Side-chain changes in a minibinder for a metallo-beta-lactamase domain-containing protein

Target, a metallo-beta-lactamase domain-containing protein: MRVESTADRQFGTNSYLVEDEDTRDAVIIDANLEPELIIDLVRKRGARVRAIVLTHTDVDHVAGLPGLLRELGPLPVAVHDAEREVLTESKPLRRQFPVQLPPIDTVDSLGREATFRAGSLQFEVLHTPGHSPGGVSLKIGNHIFTGDALFAGSIGRSDFHNSDAEALLEGIRSRLLPLPDETIVHSGHGPDTTIGRERKTNPFLT

Starting binder: MKKLKLTPKQKKRILAAAKNKKYNYRQMYAMYKLGRQGSEELGEKLEKQFMKELGVKTPEELEEKLKEEN

Backbone model:
């Protein structure tokens, strides 16, 4: 399995290409402001993108959706039910930041089932809300994609009207920190880390 | 705003991390907001640290610079 990331210049938001190297089946996780970067990776790899999956719907994680759908064709888009109206009805996630997306007619649900399958790829879906009400972390093998729940050396903000600091810490402590030490954390911003490192050294968790 | 409960040891470690690690502006902004959510005192200390690091003279300049520079 191969994991590659791109970060847009404006927000430093990571989009991930997760690929089964045997089947070439792939998933894009989050859609940052520069979708051309991950589109170039898809084309360079010959990846067979089966879905776009969103950790949550802050604008910097969804802004690239129109570009991805236009260039890669119609694809399933999956998000936690608590945030699907940001996509299907163009409703703002944050009162301070109106969404400027065209509505997406069909959006698949994350978190109703324990797993999400796209071609040969199967993710475990962990509900890690608190930065946003529908934040999820996606686990495959020894990789966890945490969106804006857990970062190298930090955690997501929880000062928005629809954030919940206690839920965020509970989700991190109960669903992320028990994972094996070597579990690689791919977050929405910044460099990779491991669960073991964050359990030992994250100043918001220790 | 919902409060983030931090222990005195966590506050010290957050300040040490802010002082000793190279964070980009978005990470600094997140730490500043998280710190203030934890306590007004921690937020003020992070504010002063990042103002010194970025060479700005007012909290308003800090906030503008952190939002502007990603």

All structures, and all verdicts on whether a change helped, hurt or left binding alone, were computed rather than measured.

Design 1. L4Q/R13K was predicted to be severely damaging relative to the starting binder, which served as the first reference. Binder L4 had lightly touched target A165 and L169, while binder R13 had rested against target P203 and hydrogen-bonded to T206. The variant could not be placed reliably on the target. Lysine keeps arginine's charge, so the polar glutamine beside a nonpolar patch seemed the likelier cause.

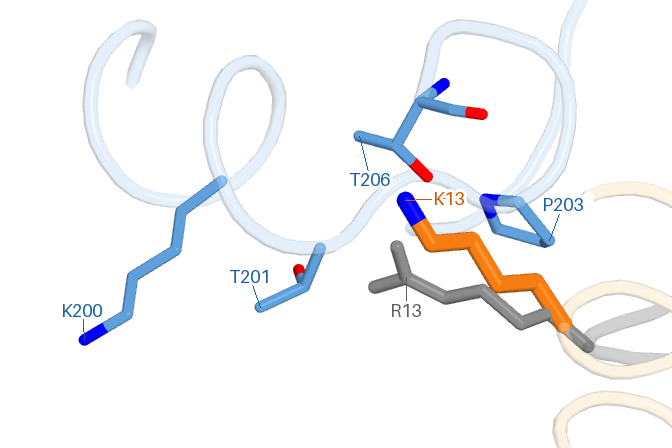
R13K overlaid on the reference pose near target P203 and T206, with the old side chain gray, the new one orange and target residues blue. Throughout, dashed lines are the polar contacts of just the one model drawn; the text counts only contacts that most of the models share.

Design 2. R13K/E69Y was favored by the calculation and became the reference. In the binder's first helix, K13 kept arginine's contacts with target P203 and T206. Near the C-terminus, Y69 grazed target Q10 and F11, where glutamate had made no lasting contact. Binder K2 traded a salt bridge with target D164 for a hydrogen bond to the H161 backbone, and binder M1 left target D159. The gain could not be assigned to either change, but the acceptance of K13 strengthened the suspicion against L4Q.

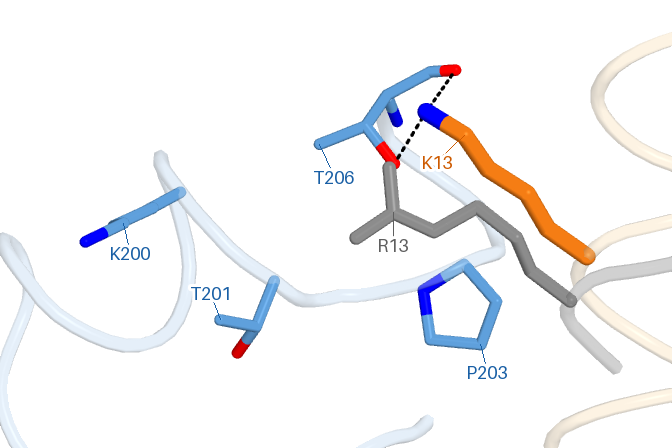
R13K beside target K200, T201, P203 and T206.

Design 3. With Q10L/R26H/K33M, the binder was much less likely to bind, by the model, and no dependable complex emerged. Binder Q10 had hydrogen-bonded to the backbone of target F204, which a leucine side chain cannot do. In the second helix, R26 had engaged target D148 and H189, and K33 had lain against target R157. Histidine is shorter than arginine and usually neutral, while methionine removes another charge. Any of these differences could have mattered.

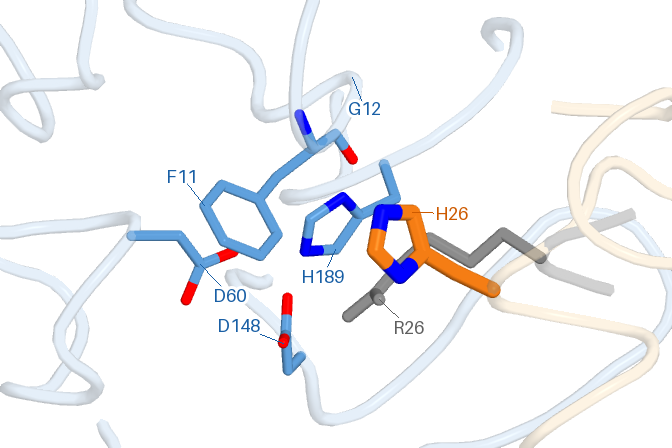
R26H overlaid on the reference pose, with target F11, D60, D148 and H189.

Design 4. The calculation strongly disfavored L4I/Q10D/Q37I, leaving the binder's position uncertain. Binder Q37 had hydrogen-bonded to both backbone and side chain of target S158 while packing against S158 and D159. Isoleucine has no polar group for that role, and aspartate at binder position 10 lacks glutamine's reach and hydrogen-bond donor. These losses looked more serious than reshaping binder L4 against target L169, although they were not tested separately.

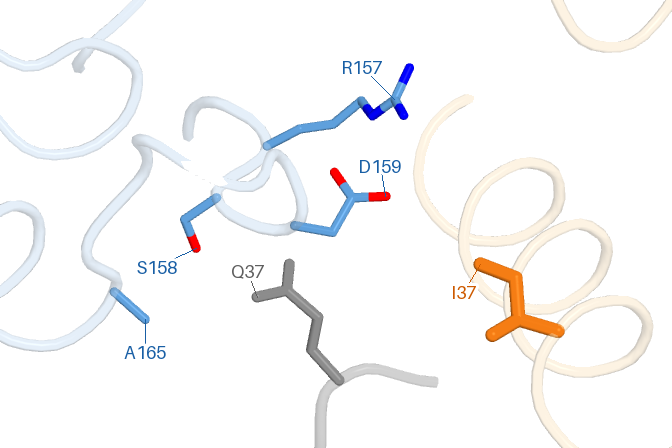
Q37I overlaid on the reference pose, with target R157, S158 and D159.

Design 5. I14M/R26Q/L34M was predicted to be highly damaging. Binder I14 had packed against target P203 and F204, and binder L34 against target I155 and F204, so both helices had converged on one aromatic ring. Methionine is also nonpolar but is unbranched and more flexible, and may have fitted less well. R26Q simultaneously removed the charge paired with target D148. Without a credible bound structure, these effects could not be separated.

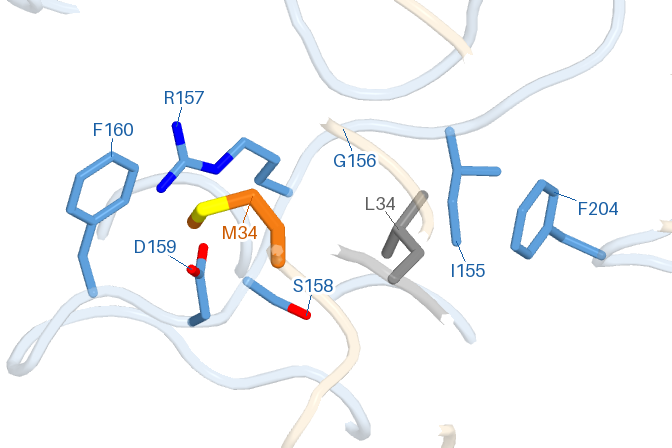
L34M overlaid on the reference pose, with target I155, G156, R157 and F204.

Design 6. A30Y/Q37I left the binder far less likely to bind, by the model, with no clear docking arrangement. Binder A30, in the second helix, had sat just within reach of target S154, I155 and R157, where a tyrosine ring might have been crowded. Q37I again removed the amide that bonded to target S158, so the result did not establish that bulk at position 30 was harmful.

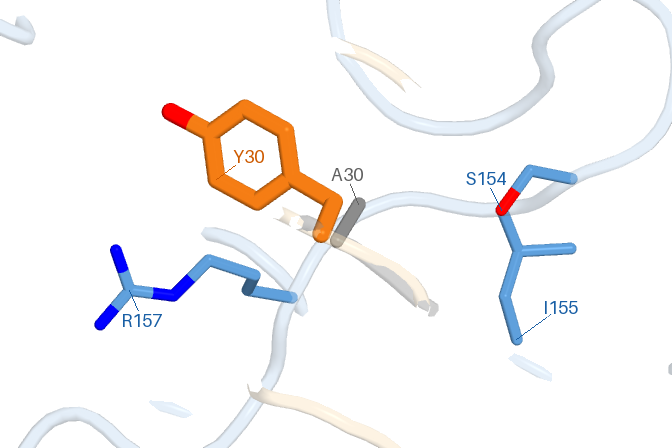
A30Y overlaid on the reference pose, with target S154, I155 and R157.

Design 7. K9E/I14V/Q37R was heavily disfavored by the calculation, which found no reliable placement. Binder K9 had made no persistent target contact, leaving two more obvious suspects. Valine shortened the side chain that met target P203 and F204. Arginine at binder position 37 might have seemed suited to target D159, but it is longer than the glutamine that bonded to S158 and brings positive charge near target R157.

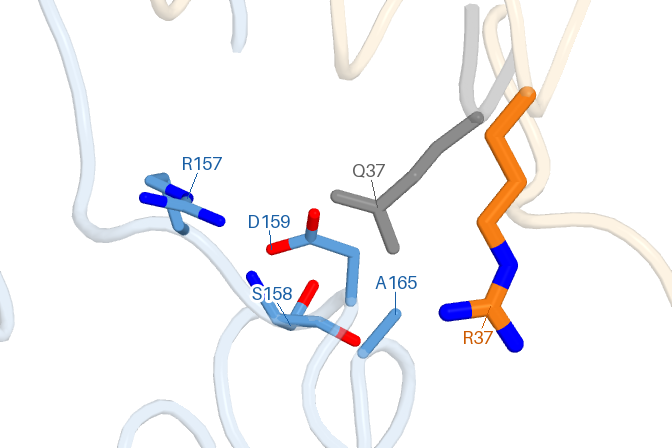
Q37R overlaid on the reference pose, with target R157, S158 and D159.

Design 8. For K3R/Y23F/K33P, the prediction was severe damage, and the bound arrangement was unresolved. Binder loop residues K3 and Y23 had only brushed target A165 and G153, respectively, and their replacements were conservative. Binder K33 had packed against target R157 from within the second helix. Proline lacks a backbone amide hydrogen and tends to disrupt helices, so it plausibly disturbed neighboring interface residues as well.

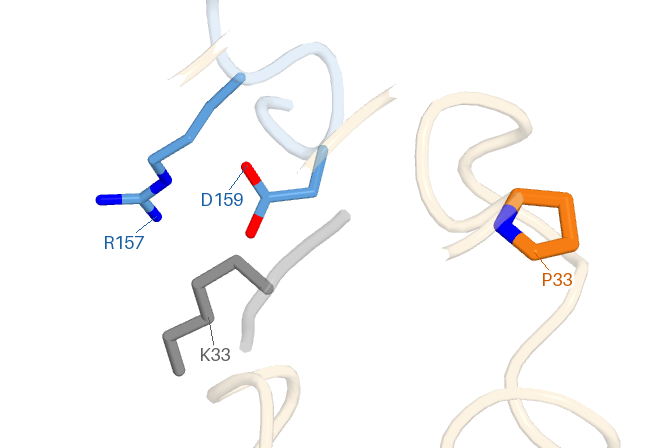
K33P overlaid on the reference pose, with target R157 and D159.

Design 9. The model rated K2R/Q10M/K13S much less likely to bind and gave no trustworthy complex. Binder K2 had contacted target D159 and H161 and bonded to the H161 and S163 backbones, a role arginine might have retained. Methionine, however, could not reproduce the bond from binder Q10 to target F204. Serine was probably too short to replace binder K13 against target P203 and T206.

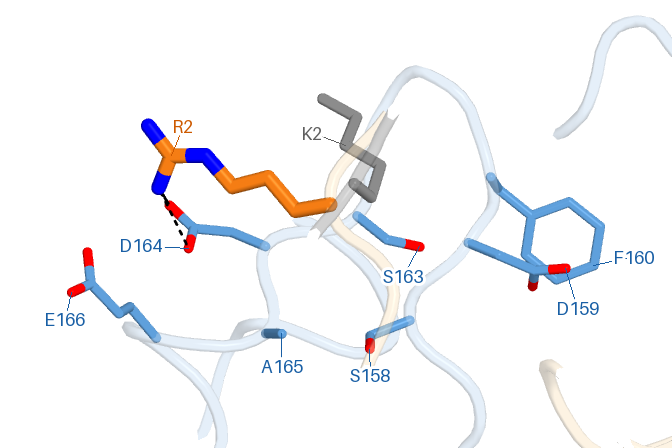
K2R beside target D159, F160, S163 and D164.

Design 10. Q10M/Q37K was predicted to be very damaging, and the binder had no well-defined position. Both changes removed binder glutamines that had hydrogen-bonded to the target backbone, at F204 and S158 respectively. A glutamine amide can both donate and accept hydrogen bonds, whereas lysine only donates and methionine is largely nonpolar. At least one of these amides therefore appeared important.

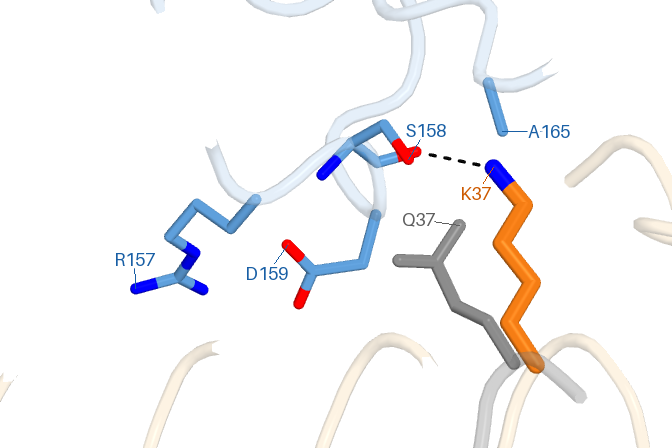
Q37K beside target R157, S158, D159 and A165.

Design 11. The calculation weighed heavily against Q10L/L34K/E68D and produced no convincing complex. Besides removing the amide of binder Q10, the changes put a charge where binder L34 had packed against target I155 and F204. That greasy surface would be expected to suit lysine poorly. Binder E68 had made only glancing contact with target Q10, so its shortening seemed less consequential.

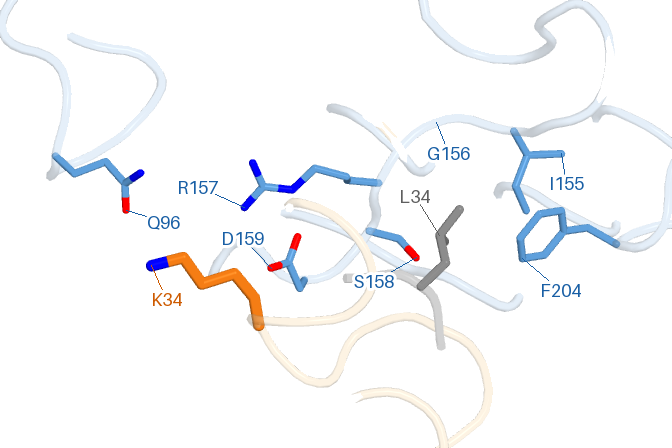
L34K overlaid on the reference pose, with target I155, R157 and F204.

Design 12. L4V/R26Q was far less likely to bind, by the model, although its contacts could be traced. Binder L4 had packed against target L169, but the shorter valine only skimmed A165, E166 and L169. Binder Q26 still lay against target H189, yet lost arginine's hydrogen bond to it and the salt bridge with D148. Looser packing, loss of positive charge near an acidic patch, or both could have explained the decline.

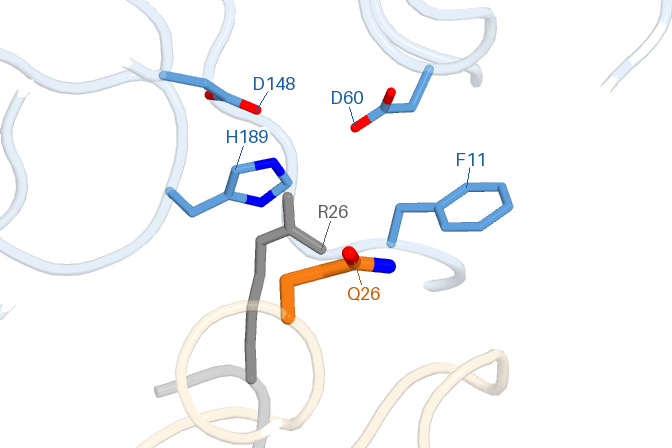
R26Q beside target F11, D60, D148 and H189.

Design 13. A30D/Y69E was predicted to be advantageous and replaced design 2 as the reference. Where alanine had just touched target S154, I155 and R157, binder D30 packed against R157, placing a negative side chain beside a positive one. Binder position 69 returned to glutamate and grazed only target Q10, while binder N70 gained packing against target F11. Charge complementarity at R157 was a plausible source of the gain, though it was not isolated. Y69 was evidently dispensable in this setting.

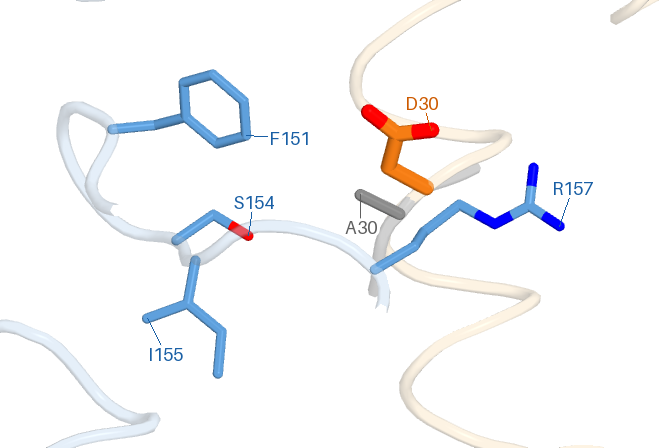
A30D beside target F151, S154, I155 and R157.

Design 14. The calculation favored N20E/Y25R/R26K, which became the reference. Binder positions 20 and 25 had no sustained target contact before or after. K26 packed against target F11 and H189, giving up arginine's salt bridges with D60 and D148 and its hydrogen bond to H189. Those bonds were thus not essential, which qualified the reading of design 12.

Elsewhere, binder Y23 gained a hydrogen bond to the backbone of target G153, and binder E69 packed against target R9. Binder N70 lost its packing on target F11 but formed a backbone-to-backbone bond with R9. The gain may have come from this wider adjustment and could not be credited to one change.

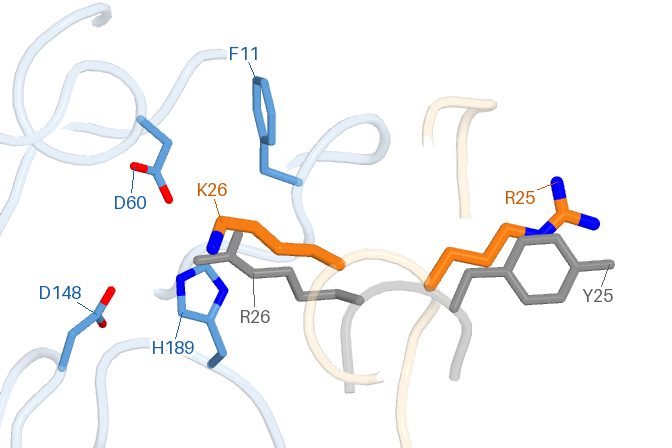
R26K and Y25R, with target F11, D60, D148 and H189.

Design 15. L6R/K26F/N70I was strongly disfavored by the calculation. Binder R6 grazed target F204 much as leucine had. F26 met target F11 and H189 only lightly, so an aromatic ring did not reproduce lysine's packing. Binder I70 kept the backbone bond to target R9 but lost the bond to the target Q10 backbone. Binder L4 also shifted from target L169 and F204 to A165, and binder Q10 lost its bond to F204, suggesting that the disturbance spread across the interface.

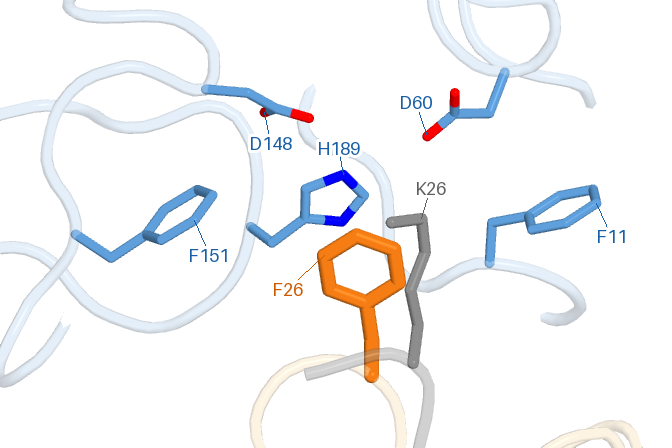
K26F beside target F11, D60, D148 and H189.

Design 16. Q27R/Q37S was predicted to be severely damaging, with no reliable bound structure. Both glutamines lay in the binder's second helix. Q27 had packed against target H189 and bonded to its backbone, while Q37 had bonded to target S158. Arginine may have been too large for the first site and serine too short for the second, even though both can form hydrogen bonds.

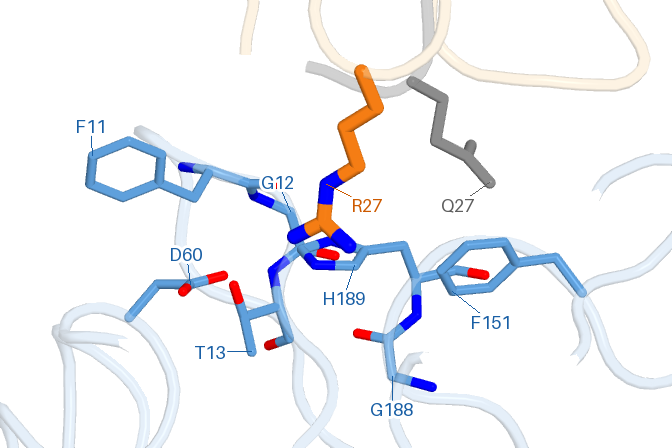
Q27R overlaid on the reference pose, with target F11, F151, G188 and H189.

Design 17. By the model, L4A/K13L/Y23R was much less likely to bind, and its placement was uncertain. Alanine removed most of the binder side chain that had covered target L169 and F204. Leucine could not make the bond from binder K13 to target T206. Arginine replaced binder Y23, which had bonded to the backbone of target G153. Each change altered an existing contact, so none could be singled out.

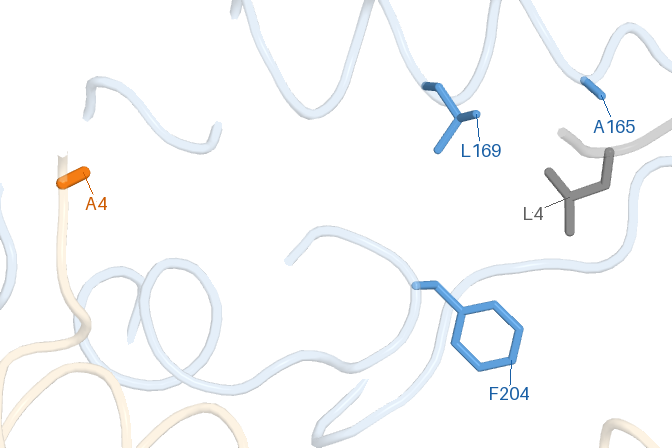
L4A overlaid on the reference pose, with target A165, L169 and F204.

Design 18. L6H/N70D was sharply disfavored by the calculation and yielded no dependable complex. Binder L6 had only brushed target F204, while binder N70 had bonded to the backbones of target R9 and Q10. Aspartate has asparagine's shape but lacks its side-chain donor, which may have cost the bond to target Q10. Histidine also added polarity beside F204. These modest contacts did not fully explain so large a decline.

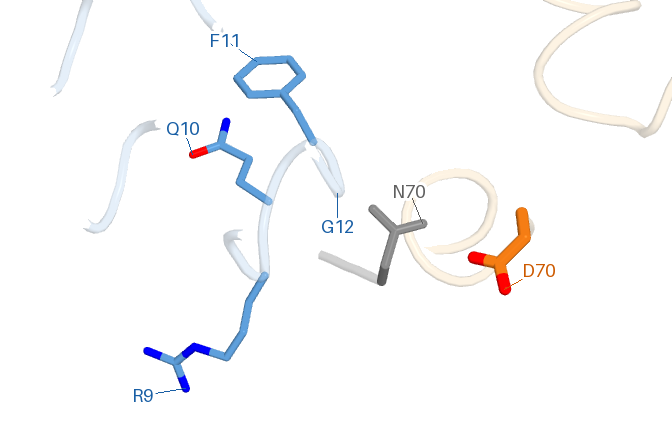
N70D overlaid on the reference pose, with target R9, Q10, F11 and G12.

Design 14 was the best overall, carrying R13K, N20E, Y25R, R26K and A30D. It was predicted to be far more likely to bind than the starting binder, and its interface was modelled with confidence.

Final binder: MKKLKLTPKQKKKILAAAKEKKYNRKQMYDMYKLGRQGSEELGEKLEKQFMKELGVKTPEELEEKLKEEN

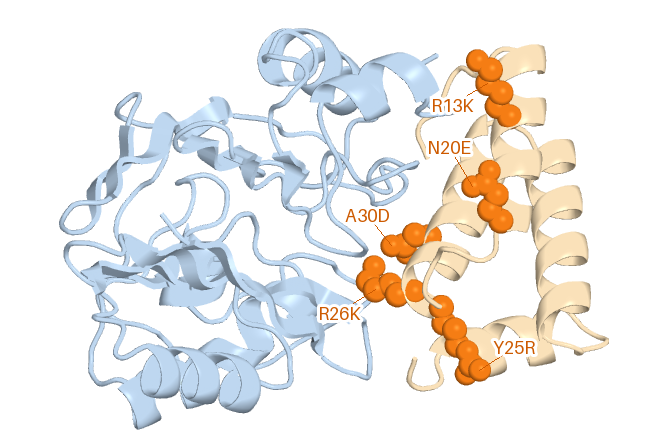
The whole final complex, with the target pale blue, the binder pale orange and side chains that differ from the start as orange spheres.

The predictions favored a nonpolar core in which binder L4, I14, M31 and L34 gathered around target F204 and extended to L169, P203 and I155. Around it, they favored glutamines at binder positions 10, 27 and 37, bonding to the target backbone at F204 and T206, at H189, and at S158, respectively. Binder Y23 and N70 added backbone bonds at target G153 and at R9 and Q10.

Long, basic side chains suited binder position 13, against target P203 and T206, and position 26, against target F11 and H189, with lysine at both in the best design. Target R157 was met by binder K33 and by the small, acidic D30, which formed a salt bridge with it in the final model.

The calculations disfavored designs that shrank, reshaped or added polarity to the core leucines and isoleucine, replaced the bonding amides, put a neutral residue at position 26, or introduced proline into the second helix. Because every design combined changes, these preferences remained inferences from recurring patterns rather than effects of single residues.